Substitutions in a nanobody against 3-hydroxyacyl-CoA dehydrogenase

The target, 3-hydroxyacyl-CoA dehydrogenase: MSVSTTQRLGARPKPKRRLPVRGSGGNSIDVRLVARSIAQAVVEVLAGTRPIQQLAVSLSDDCYFSLQHRAALTREHAAKSRASQRIHLSPMVRSVRVCSISDTICEASVVVAEEHRCRALAIRLELMDDVWQVTALEIG

The starting nanobody binder, numbered sequentially: QLQLVESGGGLVQAGGSLRLSCTASGSSDVMGWFRQGPGKEREFVAVILVSAGSTFYVDSVKGRFTISRDNAKNTLYLQMNSLKSEDTAVYYCAALTLAVGIRLYWGKGTRVTVSS

Structure prediction before any mutation:
């Protein structure tokens, strides 16, 4: 029964759509973990608990400038609302959805919980010269 | 360049315990453990998001392995209990630090052999 119904066929075509993921040790990068890490770091920048310079290499220039502007607005708004800010809780990623657009482009939707609200982030990751970078970042 | 040094591997009887350690030369945003058994591809074991403390495990180790971290020492731990022969592998520490780019950095590995 088992052997005859699953007899070995000739060489199966290799999946042509998978490109090798480049990396030391022969492992693929886990885009879900990357998306979680970036989303948490972005929200920490908005909250003022992470210096934005820690994201300078991982974000494209357009994303970096946009985040810097958004963080400045967030700090200005917080200053008008209260004279002092309570201790920030670490942001917590609640959900991640990833869509592979191609072997070199992925998009992620991430929901991050803060003390008093949730934020939705849309993140685009592109592999350029064997290095992944955030090339689009939308913050709700 | 982030450097990762593993220790704590060895020979252990089935049902026994080991604790692996990995010391990082700098701060990380994500740290984790992967393993590669004989003739197998490297597989995910456990990961911790350093800032949030959130942990994730492959199903085969849930309830038996615990990942933890000492932030002051930049040291990652993997407590492995109720070890099985299937856990025999080279265990690799891995880390991601967004400040230096989106890529995984790897240790050289530490061998765990579980004898029946």
């Amino acid at each position: 029964m088992s052997v005859s119904t699953t007899q070995r066929l000739g060489a199966r075509p290799k999946p042509k759509r998978r490109l090798p993921v480049r990396g030391s040790g022969g492992n693929s990068i886990d885009v879900r973990l990357v998306a979680r890490s970036i989303a948490q770091a972005v929200v920490e920048v908005l909250a003022g608990t992470r210096p934005i310079q820690q994201l300078a290499v991982s974000l494209s220039d357009d994303c970096y400038f946009s985040l810097q502007h958004r963080a400045a607005l967030t700090r200005e708004h917080a200053a008008k609302s209260r004279a002092s800010q309570r201790i920030h809780l670490s942001p917590m990623v609640r959900s991640v959805r990833v869509c592979s657009i191609s072997d070199t482009i992925c998009e992620a939707s991430v929901v991050v919980a803060e003390e008093h609200r949730c934020r939705a982030l849309a993140i685009r990751l592109e592999l350029m010269d064997d290095v992944w970078q955030v090339t689009a970042l939308e913050i709700g | 360049q982030l450097q990762l040094v593993e220790s704590g591997g060895g020979l252990v009887q089935a049902g026994g315990s080991l604790r692996l350690s990995c010391t990082a030369s700098g701060s990380s945003d994500v740290m984790g453990w992967f393993r590669q058994g004989p003739g197998k591809e490297r597989e995910f074991v456990a990961v911790i998001l350093v800032s949030a403390g959130s942990t994730f495990y492959v199903d085969s180790v849930k309830g038996r392995f615990t990942i933890s971290r000492d932030n002051a020492k930049n040291t990652l731990y993997l407590q492995m209990n109720s070890l099985k022969s299937e856990d025999t592998a080279v265990y690799y520490c891995a880390a991601l630090t967004l400040a230096v780019g989106i890529r995984l950095y790897w240790g050289k590995g530490t061998r765990v052999t579980v004898s029946s």

Every structure and binding outcome here is a computed prediction, not a laboratory measurement.

Problem 1. Binder Ile102 rests against target Val34, Ser58, Trp132 and Gln133. Is Ile102His worth making?

Solution. Probably not; binding is predicted to fall sharply. The binder cannot be placed reliably. Polar histidine likely suits this largely hydrophobic patch poorly.

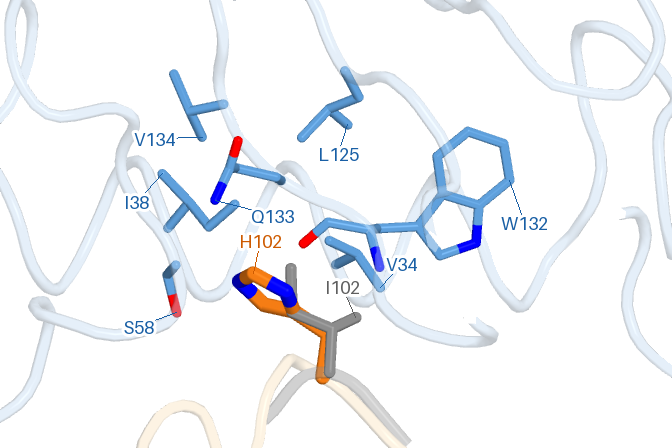
Ile102His, with the old side chain gray, the new one orange, and target residues including Val34, Ser58 and Trp132 blue. Only one of the repeated predictions is pictured each time, with dashes for its possible hydrogen bonds; the text counts only contacts that most of the models share.

Problem 2. Binder Val100 grazes target Val57. What would you anticipate from Val100Glu?

Solution. A predicted improvement, and this variant becomes the template. The binder shifts, but glutamate also only grazes Val57, so the contacts leave the gain unexplained.

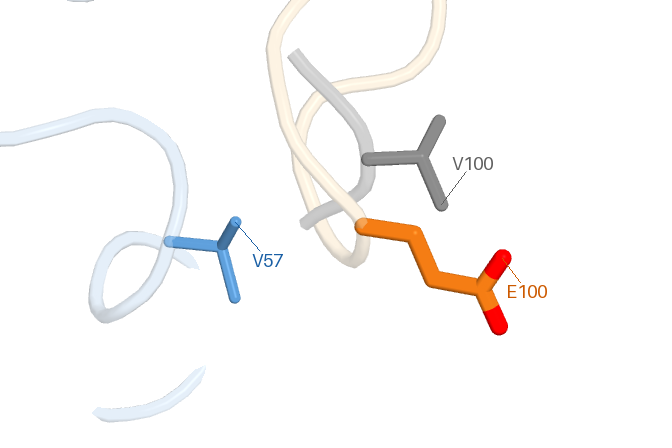
Val100Glu beside target Val57.

Problem 3. Binder Leu98 lies against target helix residues Ser37, Ile38 and Leu55, with a backbone hydrogen bond to Ser58. Where does Leu98Ile land relative to the template?

Solution. Far below it, by prediction. The binder moves, and isoleucine keeps every partner except Leu55. Branching closer to the backbone probably spoils the fit.

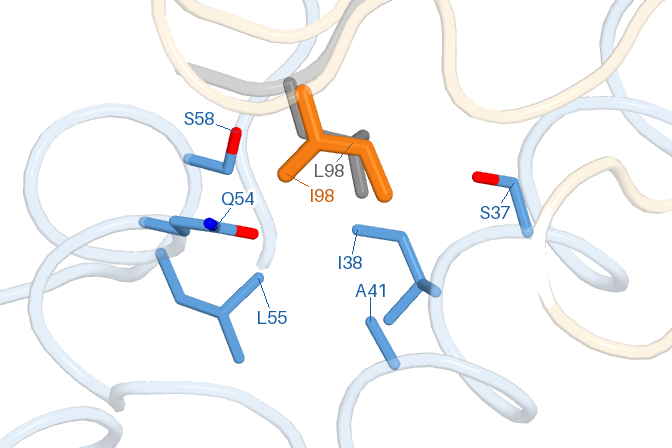
Leu98Ile with target Ser37, Ile38, Leu55 and Ser58.

Problem 4. Binder Phe56 leans on target Arg36. Tighter or looser binding after Phe56Tyr?

Solution. Looser, as modelled. Tyrosine keeps Arg36, adds target Met92 and Val93, and hydrogen bonds to the Val93 backbone. These additions do not explain the decline, though an accompanying shift of the binder may matter.

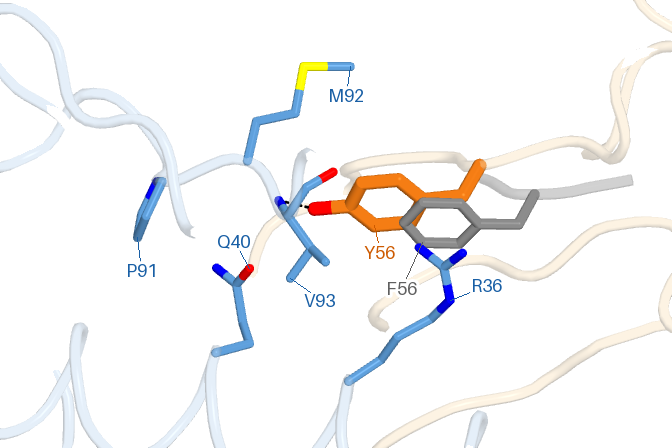
Phe56Tyr with target Arg36, Met92 and Val93.

Problem 5. Were the binder to carry Phe56Asp, replacing that same ring against target Arg36, how would it fare?

Solution. It is predicted to match the template. The binder repositions and aspartate forms a salt bridge with Arg36, which may compensate for the lost ring.

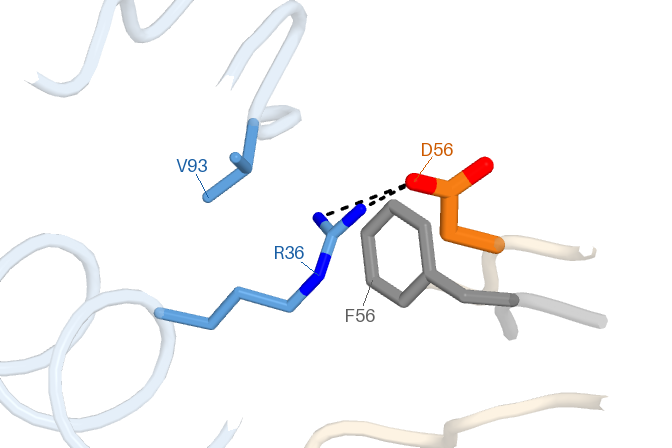
Phe56Asp with target Arg36 and Val93.

Problem 6. Binder Gly53 has no lasting contact with the target. Is Gly53Leu worthwhile?

Solution. Not for binding; essentially no change is expected. Although the binder moves, leucine finds no consistent partner either, suggesting that its bulk stays outside the interface.

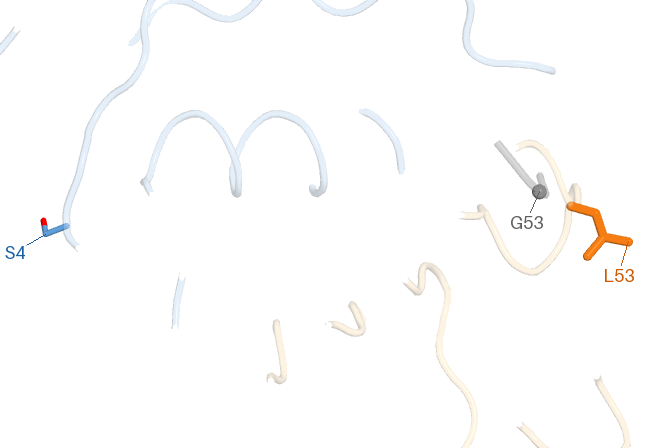
Gly53Leu with target Ser4.

Problem 7. Binder Ala52 lightly brushes target Gln40, Glu44 and Pro91. What outcome would you expect from Ala52Gln?

Solution. A steep predicted decline, with no dependable model of the complex. There may be too little room here for glutamine.

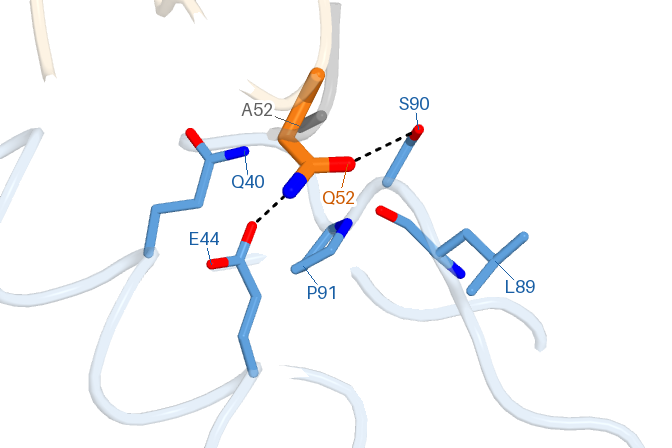
Ala52Gln with target Gln40, Glu44 and Pro91.

Problem 8. Binder Ser51 hydrogen bonds to target Glu44. Where does Ser51Lys stand against the template?

Solution. Below it in predicted binding. The binder shifts, and lysine lies against target Glu44 and Thr49, hydrogen bonding to the Thr49 backbone. This seems a poor exchange for serine's bond to Glu44.

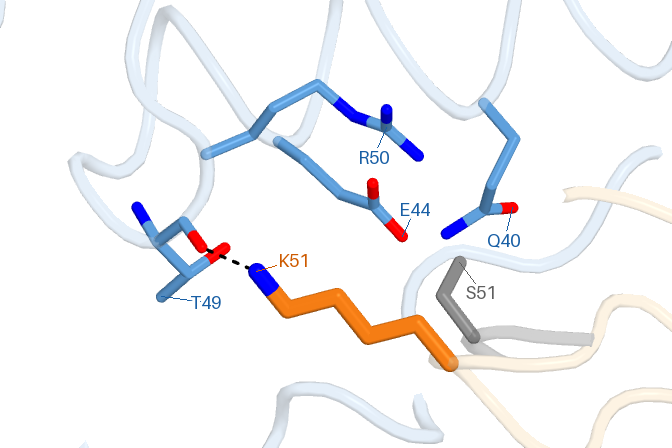
Ser51Lys with target Glu44, Thr49 and Arg50.

Problem 9. Binder Leu104 just reaches target Ser28 and Leu33. Tighter or looser after Leu104Gln?

Solution. Tighter, by prediction, and the template takes this substitution. With the binder repositioned, glutamine meets target loop residues Ile29 and Asp30 and hydrogen bonds to the Asp30 backbone. That bond, impossible for leucine's side chain, plausibly supplies the gain.

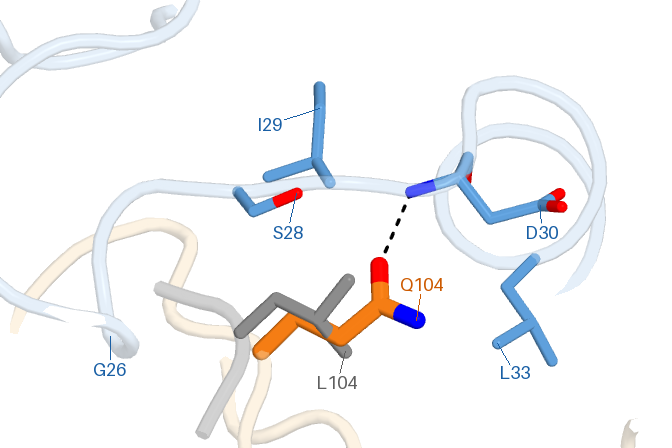
Leu104Gln with target Ser28, Ile29, Asp30 and Leu33.

Problem 10. Binder Gln104 now engages target Ile29 and Asp30. How would a binder carrying Gln104Phe fare?

Solution. It is predicted to do worse than the template. The ring contacts target Ile29, Leu33 and Val34, but this hydrophobic packing apparently cannot replace the hydrogen bond.

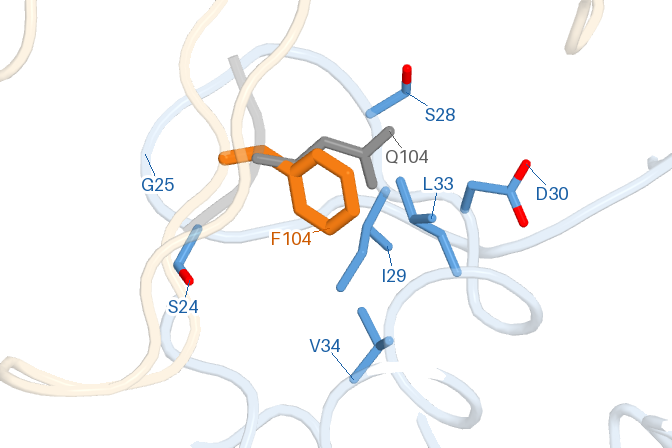
Gln104Phe with target Ile29, Asp30, Leu33 and Val34.

Problem 11. Binder Ser54 skims Met92 on a target strand. Is Ser54Val worth a try?

Solution. Not for binding, which is expected to stay level. Valine settles against Met92, and binder Phe56 picks up target Arg94, but these contacts seem to add little.

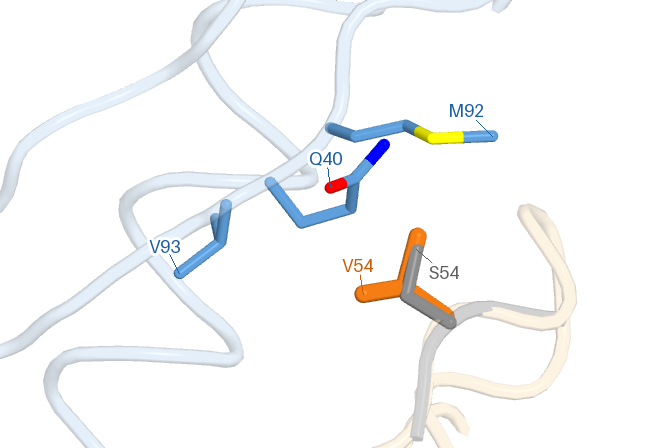
Ser54Val with target Gln40, Met92 and Val93.

Problem 12. Binder Ser51 still hydrogen bonds to target Glu44. If you tried Ser51Arg, what would you anticipate?

Solution. A predicted decline. Arginine forms a salt bridge with Glu44 and a hydrogen bond to the target's Thr49 backbone, but also presses against target Arg50. Repulsion from that positive neighbour could count against both arginine and lysine.

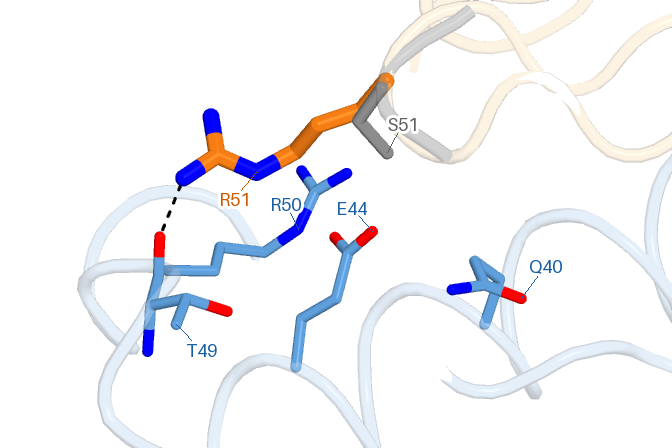
Ser51Arg with target Glu44, Thr49 and Arg50.

Problem 13. Binder Ile102 sits among target Val34, Ser58, Trp132 and Gln133. Where does Ile102Ser land?

Solution. Far below the template, as computed. Serine makes only glancing contact with target Val34, Ile38, Ser58 and Trp132. The binder shifts, gaining some contacts elsewhere, while its Val30 loses target Leu33 and Ser37 and its Phe34 loses target Asp30. As with histidine, lost hydrophobic packing is the likely cause.

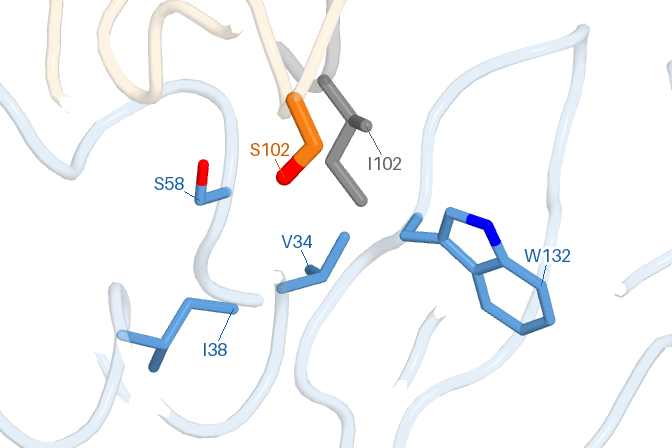
Ile102Ser with target Val34, Ile38, Ser58 and Trp132, the old binder overlaid on the new pose.

Problem 14. Binder Val47 touches target Leu33. Tighter or looser after Val47Ile?

Solution. Neither, really, in the prediction. Isoleucine also touches Leu33, so either hydrophobic side chain appears adequate.

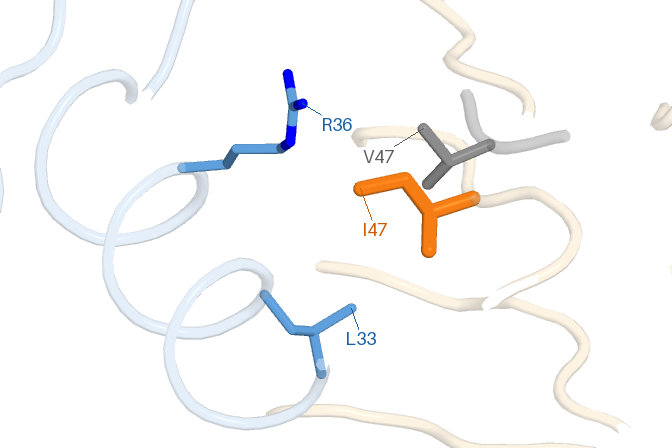
Val47Ile with target Leu33 and Arg36.

Problem 15. Binder Leu98 fits against target Ser37, Ile38 and Leu55, with its backbone bonded to Ser58. Were it changed by Leu98Met, how would the binder fare?

Solution. Far worse than the template, by prediction. Methionine keeps all those contacts, so they do not explain the loss. Together with isoleucine, it suggests that leucine's exact shape matters.

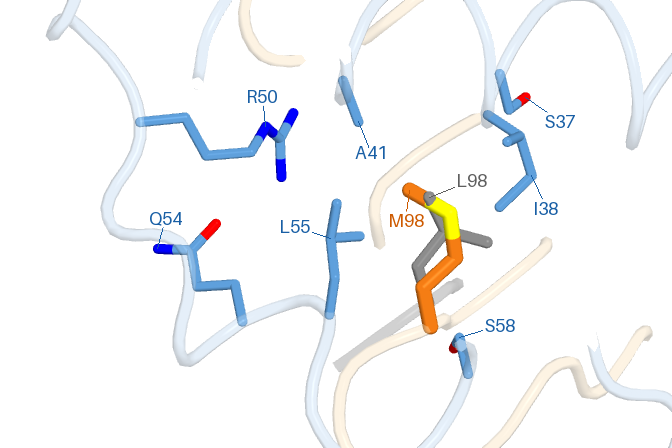
Leu98Met with target Ser37, Ile38, Leu55 and Ser58.

Problem 16. Binder Val30 rests on target helix residues Leu33 and Ser37. Is Val30Ala worth making?

Solution. Probably, yes. A gain in binding is predicted, and the variant becomes the template. Alanine keeps only Leu33, while binder Leu49 gains contact with target Arg36. A smaller side chain may let the binder sit more snugly on the helix.

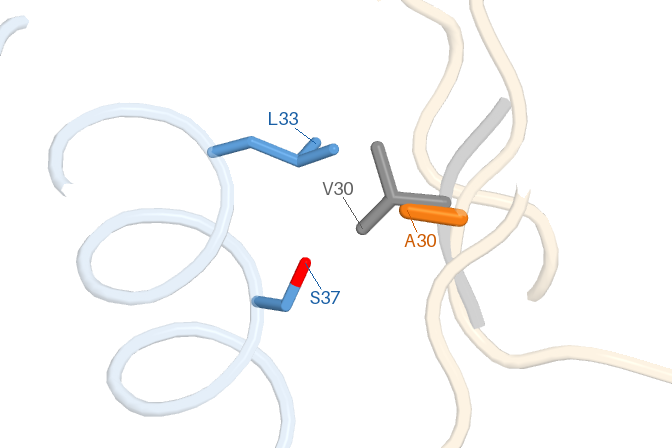
Val30Ala with target Leu33 and Ser37.

Problem 17. Binder Leu49 contacts target Arg36, Gln40 and Val93. What would you expect from Leu49Lys?

Solution. A large predicted decline, with no trustworthy placement of the binder. Lysine probably sacrifices hydrophobic packing while bringing positive charge close to Arg36.

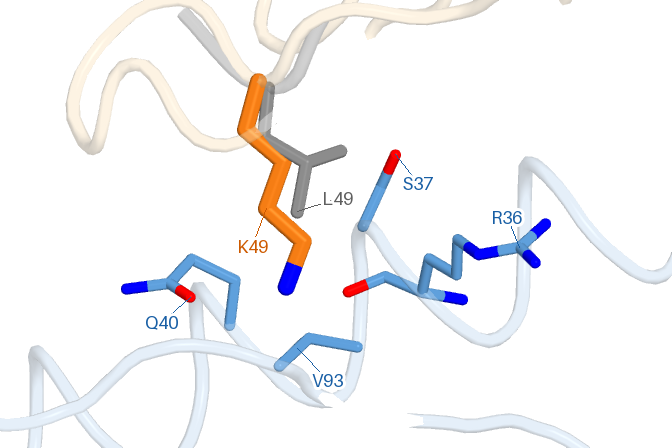
Leu49Lys with target Arg36, Gln40 and Val93, the variant overlaid on the earlier design's pose.

Problem 18. Binder Asp29 forms a salt bridge with target Arg50. Where does Asp29Glu land relative to the template?

Solution. On par, as predicted, so aspartate stays. The salt bridge persists, and binder Trp106 adds a hydrogen bond to the target's Ser28 backbone. Either acid seems able to reach Arg50.

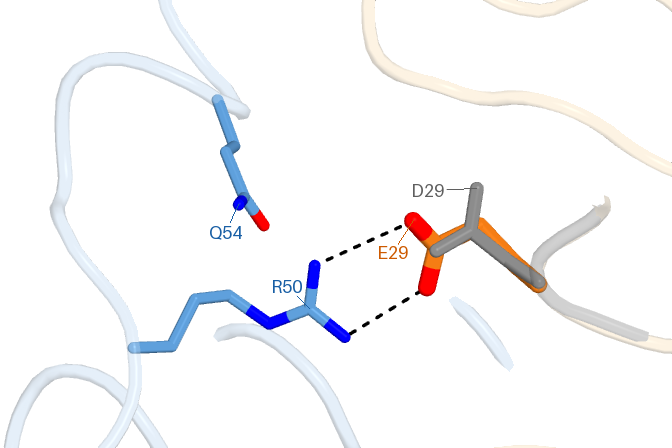
Asp29Glu with target Arg50 and Gln54, the old binder overlaid on the new pose.

The best design of the series carries Val30Ala, Val100Glu and Leu104Gln. Its interface is modelled with confidence, and it is predicted to bind far better than the start.

Its sequence: QLQLVESGGGLVQAGGSLRLSCTASGSSDAMGWFRQGPGKEREFVAVILVSAGSTFYVDSVKGRFTISRDNAKNTLYLQMNSLKSEDTAVYYCAALTLAEGIRQYWGKGTRVTVSS

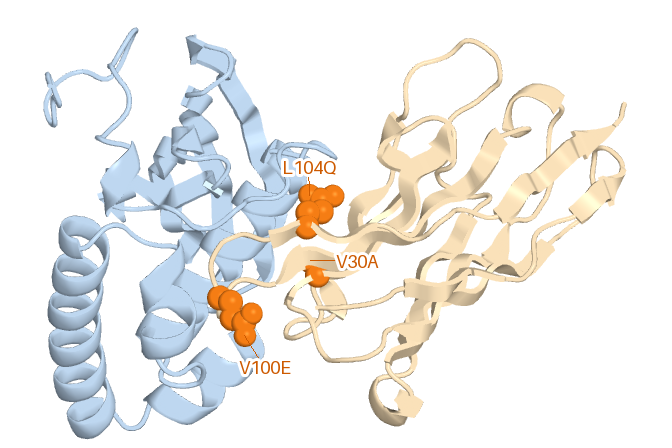
The whole final complex, with the target pale blue, the binder pale orange, and the side chains changed by Val30Ala, Val100Glu and Leu104Gln as orange spheres.

The predictions favor an interface carried by well-fitted hydrophobic binder residues: Leu98 against target Ser37, Ile38 and Leu55, Ile102 against target Val34 and Trp132, and Leu49 against target Arg36, Gln40 and Val93. Around them, they favor hydrogen bonds from binder Ser51 to target Glu44 and from binder Gln104 to the target's Asp30 backbone. They also prefer small alanines at binder positions 30 and 52 and, for unclear reasons, glutamate at 100.

Elsewhere in the binder, they accept either acid at 29, valine or isoleucine at 47, phenylalanine or aspartate at 56, and the larger residues tried at 53 and 54. They argue against positive charge at 49 or 51, glutamine's bulk at 52, tyrosine at 56, polar residues at 102, phenylalanine at 104, and even close relatives of leucine at 98.